User: My target is a bacterial single-stranded DNA-binding protein, and my binder is a nanobody.

Target sequence: MNNVITNANGVKVKVRVYDIGDGEVDRYTIICVSDKGKDSSGLVYYPVFACSENPFHPQGIGIYVGDYYPYRRHSYDFGKRVKDLASLPEEVIKYIKIITT

Starting nanobody: QVQLQESGGGLVQPGGSLRLSCAASGRTFNILAMSWFRQAPGKEREFVATAYWPGDITFYADSVQGRFTVSRDNAKNTVYLQMNSLKPEDTAVYYCAIFLKYNRSREPDYWGQGTQVTVSS

Structure prediction before any mutation:
Amino acid sequence: MNNVITNANGVKVKVRVYDIGDGEVDRYTIICVSDKGKDSSGLVYYPVFACSENPFHPQGIGIYVGDYYPYRRHSYDFGKRVKDLASLPEEVIKYIKIITT
Amino acid sequence: QVQLQESGGGLVQPGGSLRLSCAASGRTFNILAMSWFRQAPGKEREFVATAYWPGDITFYADSVQGRFTVSRDNAKNTVYLQMNSLKPEDTAVYYCAIFLKYNRSREPDYWGQGTQVTVSS
């Protein structure tokens, strides 16, 4: 299930957020479902970002970590699905709003 | 493929002010943040301040909070560092740096060559 958020440009976008737990610099994984891409083989993918609970601090800055292919069965453990985005640290919410522009 | 040019460094007395500028040129698409770092003689390079794109999000090292203000002009791909209440401890080479949105590391993608700031009587 995708969560809807209004990005920094005022556009409604869909994301999927996971939390792998405390103390990780890649604690949160964000799949930008509304930002569809197409690779050189024609396969659809979504960009994936990761960040700490403080994604604007250089030690915890958010990064692009690759792509998610929805029709591939990849077992990559992102942690627990975040179902309510309001439960995220405010700085993580701000980061999501920026990267989805 | 991005070049950064810092300017505005110089000699200033304690308590004085300086304003640094850093202009980015070349392929400046997808900038996430423009940042300032500094390196004093014999010390490791340290983070000073960052301005994020888009919006008003800024972040400062504790040692400069309240004295330095980072800002940006997104149309010119330029970041500024207003440095007030300067102390001898602020003496360093100041570097501009860029983090790109699609960077796969937590290191800046590009660095400037630096501008010297000297705070002394």

What does the site look like?

Reply: It centres on a target loop carrying Phe56, His57, Pro58 and Ile61. Alongside lie a helix bearing Glu91, Lys94, Tyr95, Ile98 and Ile99, and strands bearing Phe49, Ile63 and Tyr64. The nanobody's CDR2 covers the loop and reaches the helix, CDR1 meets target Ile61, and CDR3 spans the strands as far as target Val25 and Asp26.

Numbering runs sequentially along each chain, without an antibody scheme, and changes always refer to the nanobody. Every structure and binding outcome here is computed rather than measured.

User: How does the first round, I57F/Y102V, turn out?

Reply: It underperforms the start in silico by a wide margin. Binder Ile57 originally rests on target Phe56, and binder Tyr102 on target Phe49 and Tyr64. The variant cannot be placed reliably. Valine may be too short to reach those rings, or phenylalanine may crowd CDR2. The start remains the baseline, the design each new change is made on and compared with.

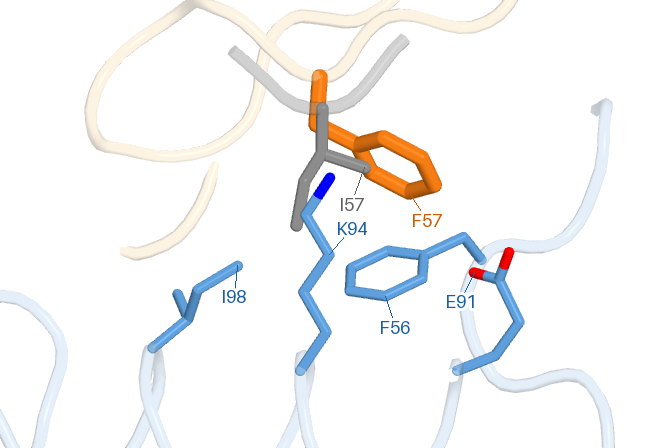
I57F beside target Phe56, Glu91, Lys94 and Ile98, with the old side chain gray, the new one orange and target residues blue. The close-ups each come from a single predicted structure, whose polar contacts are dashed; the description keeps to bonds found in a majority of the models.

User: What about L32S/F59H?

Reply: Predicted affinity is far lower, and no dependable pose emerges. In the baseline, binder Leu32 touches target Ile61, while binder Phe59 covers target Phe56, His57 and Pro58. Making both more polar plausibly weakens hydrophobic packing on the loop, though this round cannot apportion the loss.

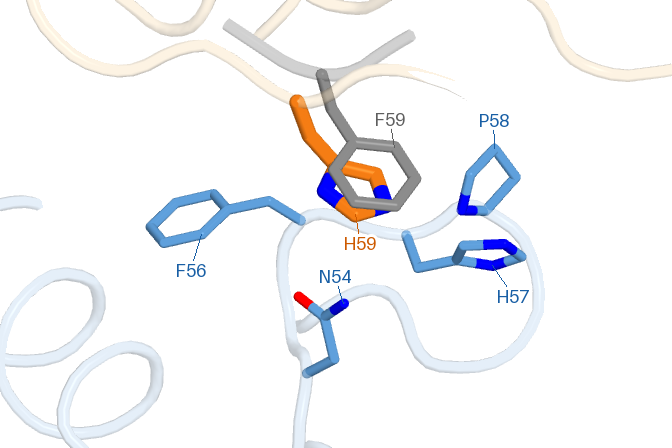
F59H among target Asn54, Phe56, His57 and Pro58.

User: And Y52N/F99W?

Reply: The modelled interface improves, making this the baseline. Binder Asn52 still touches target Phe56 but lacks tyrosine's hydrogen bond to its backbone. The larger Trp99 keeps target Ile61 and adds Pro58.

Elsewhere, binder Leu32 gains target Phe56 and Tyr95, and binder Asp56 forms a salt bridge with target Lys94, while CDR3 gives up some packing. A smaller residue at 52 may let the nanobody settle against the helix, but either change could be responsible.

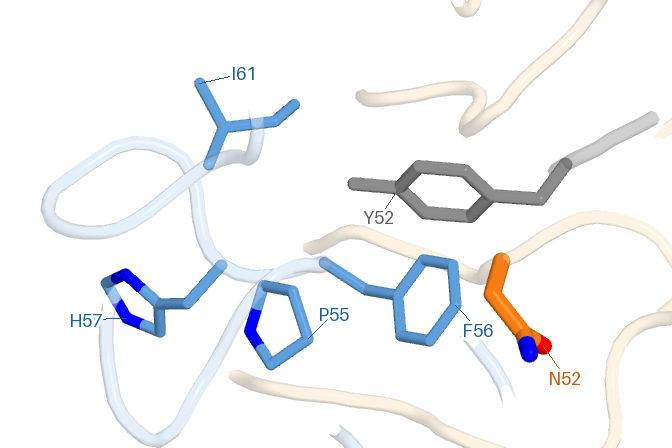
Y52N near target Pro55, Phe56, His57 and Ile61.

User: What does S35Y/W99S do?

Reply: It is predicted to impair binding severely. Binder Tyr35 reaches target Pro58 and Ile61, where serine only grazed Pro58. However, binder Ser99 surrenders tryptophan's packing on that same pair and merely brushes Ile61. A ring supplied from CDR1 apparently cannot stand in for the one in CDR3.

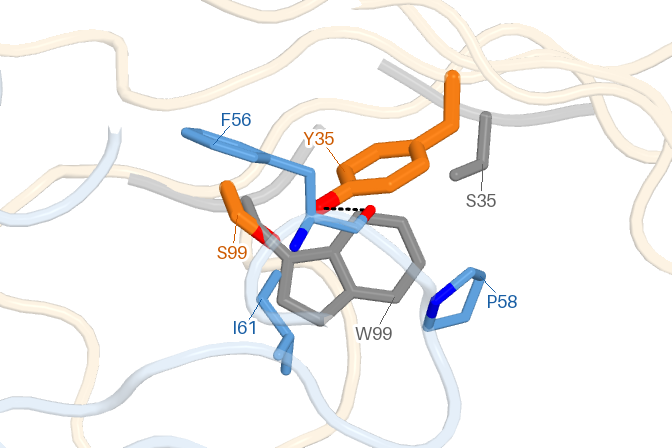
S35Y/W99S with target Phe56, Pro58 and Ile61.

User: How does D56N/I57K fare?

Reply: It is a much poorer predicted binder, with no trustworthy pose. Binder Asn56 lacks the charge that paired with target Lys94. Binder Ile57, which lay against target Phe56, Glu91 and Lys94, becomes positive, so attraction to that lysine may turn into repulsion.

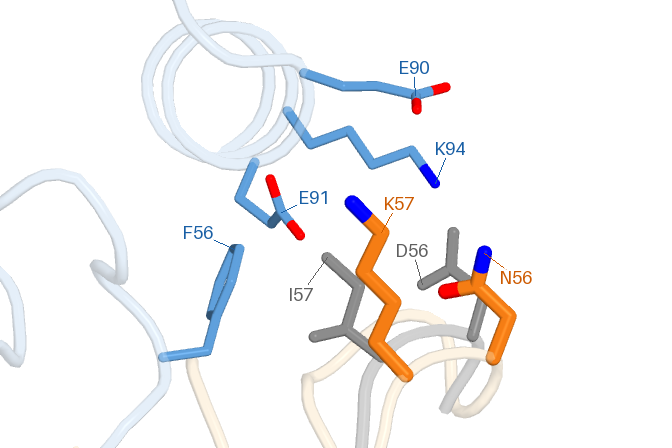
D56N/I57K overlaid on the baseline pose, near target Phe56, Glu90, Glu91 and Lys94.

User: What happens with I57H/Y102L?

Reply: Predicted affinity is much lower, and the variant's placement is uncertain. Histidine puts a polar ring where binder Ile57 met target Phe56 and the helix. Leucine keeps binder position 102 hydrophobic but has no flat aromatic face for target Phe49 and Tyr64. Either mismatch could matter.

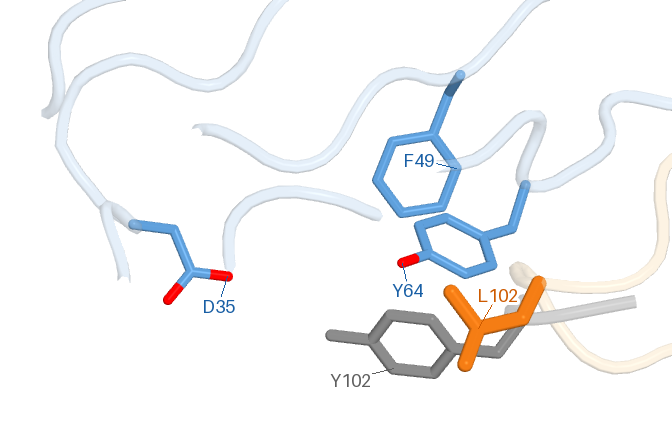
Y102L superimposed on the baseline pose, with target Asp35, Phe49 and Tyr64.

User: And N52Y/K101P?

Reply: This pair underperforms heavily in silico, yielding no reliable complex. Binder Lys101 had packed against target Ile99 and hydrogen-bonded to Thr101. Proline cannot donate such bonds and restricts the backbone, which may distort CDR3. Restoring tyrosine beside target Phe56 could also undo the earlier adjustment.

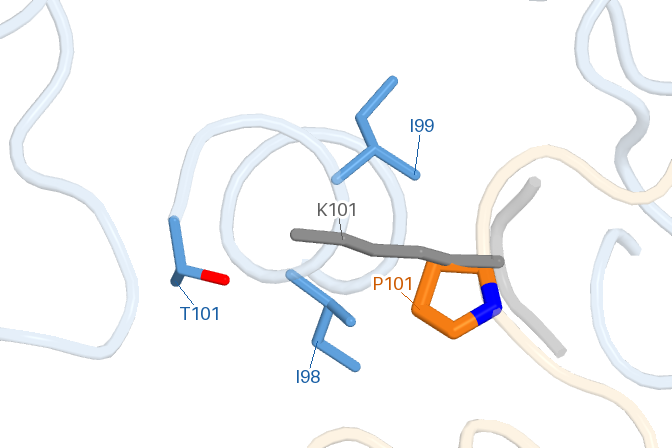
K101P laid onto the baseline pose, beside target Ile98, Ile99 and Thr101.

User: What comes of L32W/N103M?

Reply: It is predicted to impair binding greatly, and no convincing pose is found. Binder Leu32 fits among target Phe56, Ile61 and Tyr95, where tryptophan is probably too bulky. Binder Asn103 pairs with target Tyr64 backbone to backbone, a bond methionine could in principle keep, so its part is less clear.

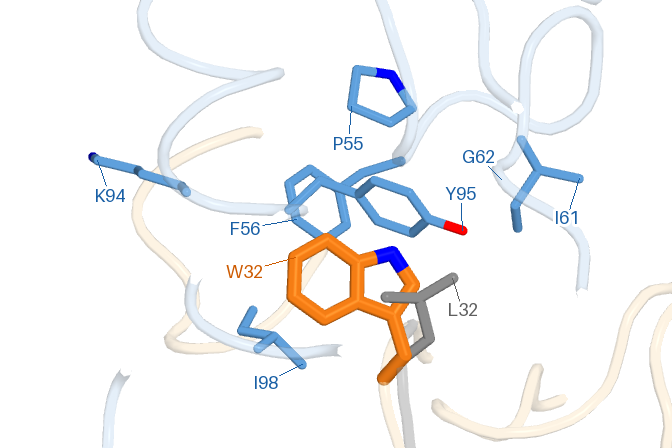
L32W overlaid on the baseline pose, amid target residues including Phe56, Ile61, Tyr95 and Ile98.

User: How about N52V/I57V?

Reply: The modelled interface deteriorates. Both valines retain target Phe56 and add Ile98, but binder position 57 lets go of target Glu91 and Lys94. Binder Leu32 also loses target Phe56, Ile61 and Tyr95. The new contacts, including some in CDR3, seem insufficient compensation.

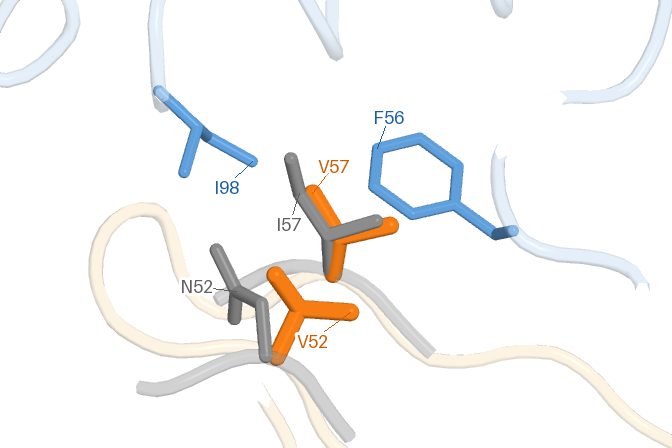
N52V/I57V with target Phe56 and Ile98, the old binder laid onto the new pose.

User: What does K101N/S105L give?

Reply: A far poorer predicted binder, without a dependable pose. Asparagine may be too short to reproduce binder Lys101's contacts with target Ile99 and Thr101. Binder Ser105 only skimmed target Ile63, and whether leucine fits there is unresolved.

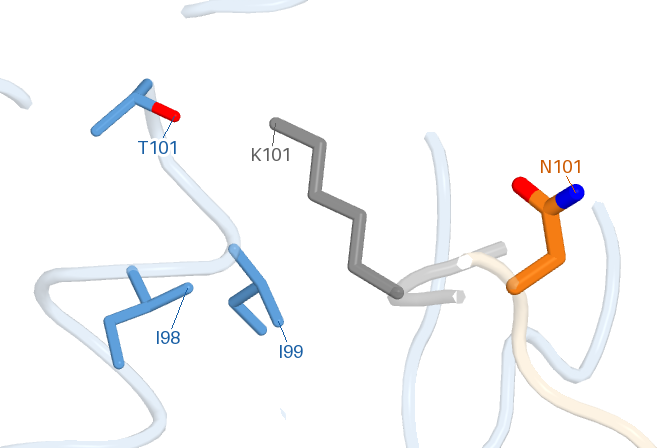
K101N superimposed on the baseline pose, near target Ile98, Ile99 and Thr101.

User: And L32V/R106Y?

Reply: Predicted affinity is sharply lower, with no credible placement. Binder Arg106 lay along target Val25 and Ile63 and formed a salt bridge with Asp26, which neutral tyrosine cannot make. Shortening binder Leu32 may also loosen its fit between loop and helix.

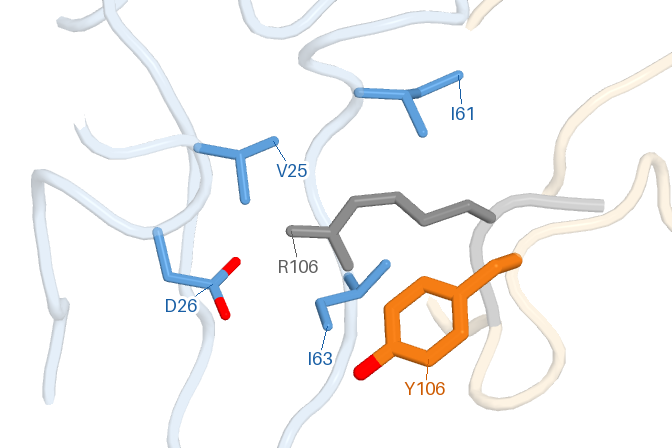
R106Y laid onto the baseline pose, with target Val25, Asp26, Ile61 and Ile63.

User: What happens with I31V/F59H?

Reply: It outperforms the baseline in silico, and both changes carry forward. Binder His59 keeps target Asn54 and His57, gives up Phe56 and gains a hydrogen bond to Glu91. Binder Val31 brushes target Ile98, where isoleucine had no steady contact. Binder Thr50 also bonds to target Phe56's backbone, and binder Arg106 regains target Ile61.

Histidine plausibly suits this polar edge by combining a ring with a hydrogen-bond donor. Its earlier showing may therefore reflect its partner, L32S, or the different baseline.

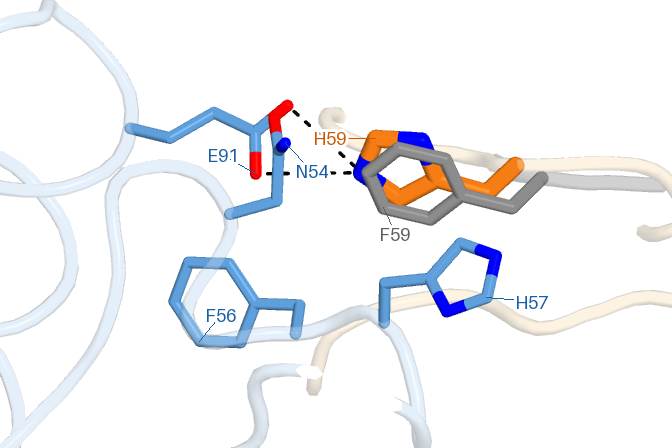
F59H beside target Asn54, Phe56, His57 and Glu91.

User: How does Y102S/R106V do?

Reply: The modelled interface deteriorates badly. Binder Ser102 has no stable contact where tyrosine met target Phe49 and Tyr64. Binder Val106 loses target Val25 and the Asp26 salt bridge, and only grazes Ile61 and Ile63. Both replacements appear too short to span this surface.

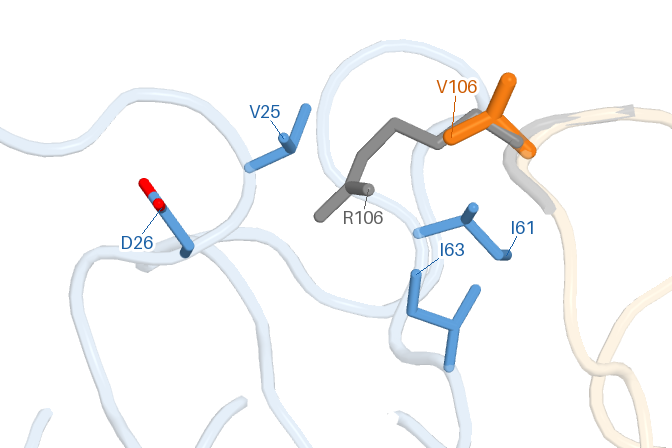
R106V near target Val25, Asp26, Ile61 and Ile63.

User: What about P54I/W99F?

Reply: Predicted affinity is higher, so this becomes the baseline. Binder Ile54 touches target Ile98 as proline did, and binder Phe99 keeps tryptophan's partners, target Pro58 and Ile61. Binder Thr50 loses its hydrogen bond. These contacts do not explain the gain, though isoleucine might fit the helix more snugly.

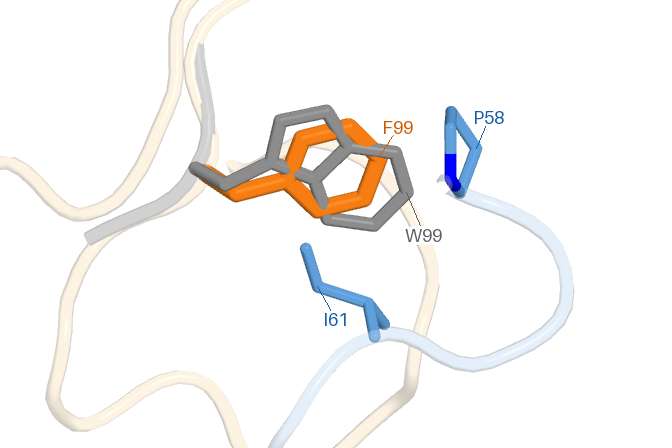
W99F with target Pro58 and Ile61.

User: And F29S/L32I?

Reply: This is a poorer predicted binder. Binder position 29 has no lasting target contact before or after. Binder Ile32 keeps target Ile61 and Tyr95 but exchanges Phe56 for Ile98, while binder Thr50 recovers its hydrogen bond. Leucine's branching may fit better, or Phe29 may support CDR1 internally.

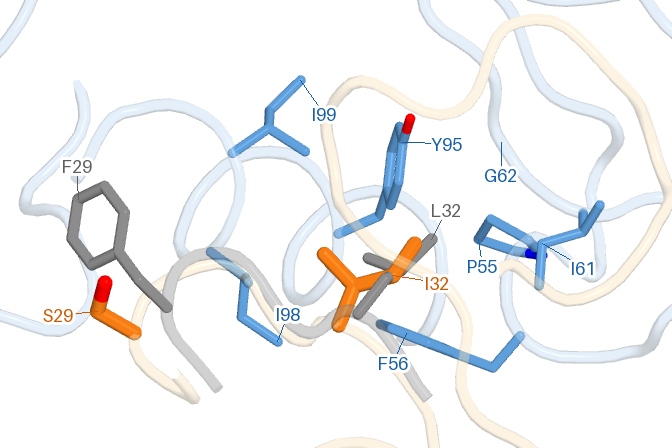
F29S/L32I with target residues including Phe56, Ile61, Tyr95 and Ile98.

User: What is the result of I57Y/K101H?

Reply: It underperforms drastically in silico and cannot be positioned with confidence. Tyrosine may crowd binder Ile57's place against target Phe56, Glu91 and Lys94. Histidine probably lacks the reach that lets binder Lys101 bond to the backbone of target Ile99 and Thr101.

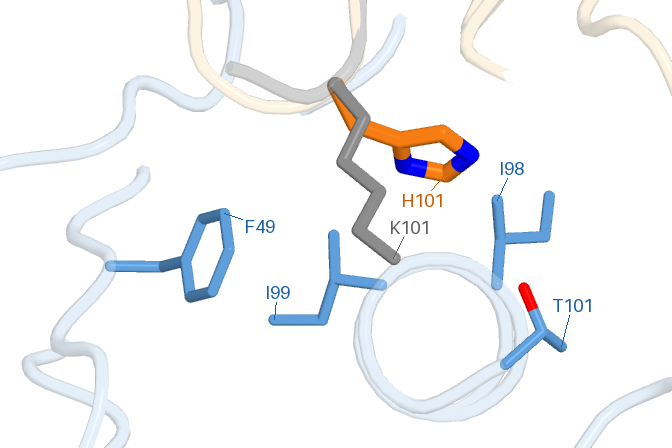
K101H overlaid on the baseline pose, near target Phe49, Ile98, Ile99 and Thr101.

User: How about I54L/F99W?

Reply: Predicted affinity is about unchanged, and the baseline stays. Binder Leu54 keeps target Ile98 and adds Ala8. Binder Trp99 covers target Pro58 and Ile61 as phenylalanine did, while binder Thr50 slips off Pro58. Either ring seems acceptable, hinting that the gain from P54I/W99F came from replacing proline.

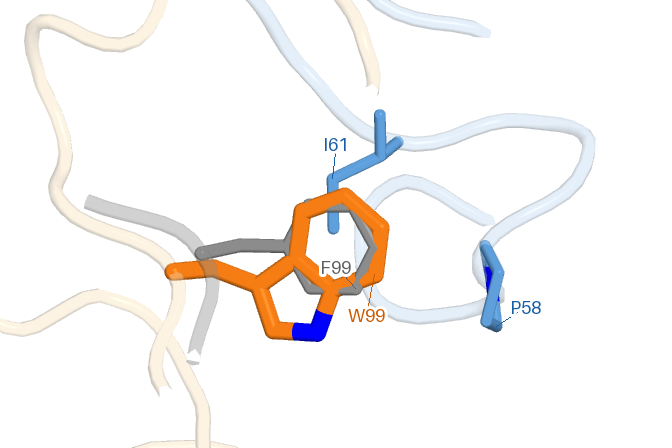
F99W beside target Pro58 and Ile61.

User: What does N52F/H59F do?

Reply: It is predicted to impair binding substantially. Binder Phe52 still touches target Phe56. Binder Phe59 picks up that ring too, but forfeits the hydrogen bond to target Glu91. Despite gains elsewhere, binder Leu32 loses target Phe56 and Tyr95, suggesting that the added bulk holds CDR1 away.

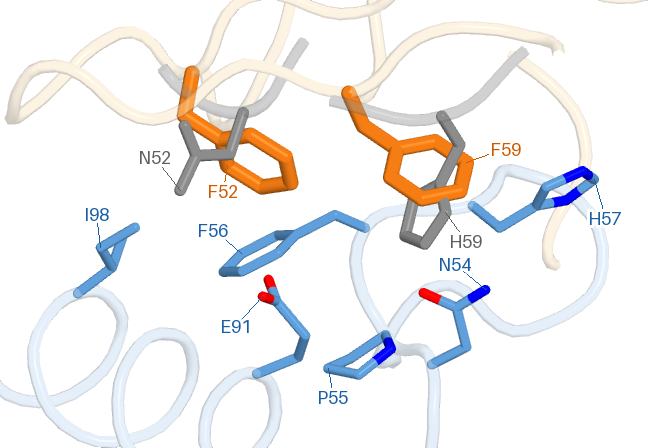
N52F/H59F amid target residues including Asn54, Phe56, His57 and Glu91.

User: And N52Y/H59F?

Reply: The modelled interface deteriorates markedly, and the pose shifts. Binder Tyr52 adds a hydrogen bond to target Phe56's backbone, but binder Phe59 leaves target Asn54 and Glu91 for Phe56. Binder Leu32 again loses target Phe56 and Tyr95, and binder Phe37 loses target Pro58. An added bond apparently cannot repay the disturbed packing around it.

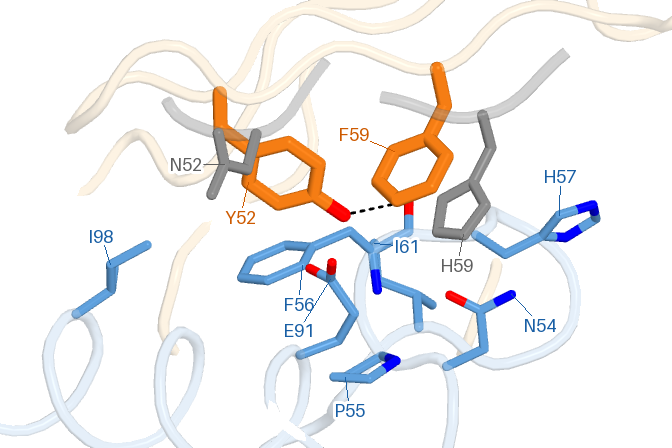
N52Y/H59F with target residues including Asn54, Phe56, His57, Ile61 and Glu91.

User: Which design is best overall?

Reply: The baseline reached with P54I/W99F. It carries I31V/Y52N/P54I/F59H relative to the start, with position 99 back at phenylalanine. It is a far better predicted binder than the start, and its interface is modelled with confidence.

Final nanobody: QVQLQESGGGLVQPGGSLRLSCAASGRTFNVLAMSWFRQAPGKEREFVATANWIGDITHYADSVQGRFTVSRDNAKNTVYLQMNSLKPEDTAVYYCAIFLKYNRSREPDYWGQGTQVTVSS

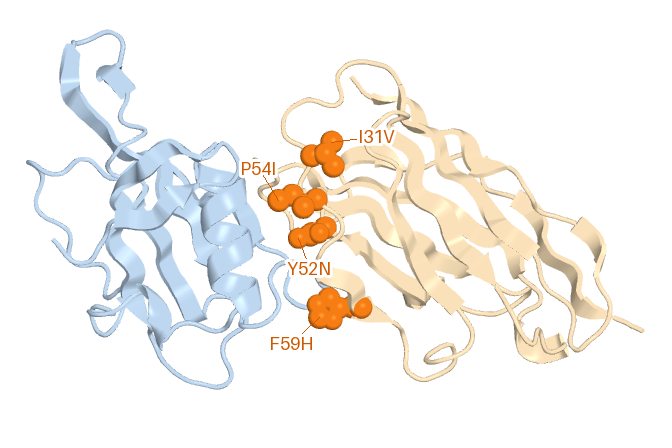
The whole final complex, with the target pale blue, the binder pale orange and side chains that differ from the start as orange spheres.

User: What does this target want from a binder?

Reply: The predictions favor close, uncrowded packing around the target's Phe56 loop, though paired changes make individual preferences inferences. On the binder, that means leucine at 32, compact asparagine at 52, and phenylalanine or tryptophan at 99, with Phe37, Phe47 and Thr50 surrounding target Pro58.

Along the helix, they favor binder isoleucine or leucine at 54 against target Ile98, aspartate at 56 for target Lys94, isoleucine at 57 between loop and helix, and histidine at 59 for target Glu91.

In CDR3, they favor reach: binder Lys101 to the backbone of target Ile99 and Thr101, binder Tyr102 across target Phe49 and Tyr64, and binder Arg106 to target Asp26. Binder Asn103 and Arg104 also hold target Tyr64.

The predictions disfavor designs that put large rings at binder positions 32, 52 or 57, shrink Leu32, remove the ring at 99, shorten those long CDR3 side chains, or give up either salt bridge.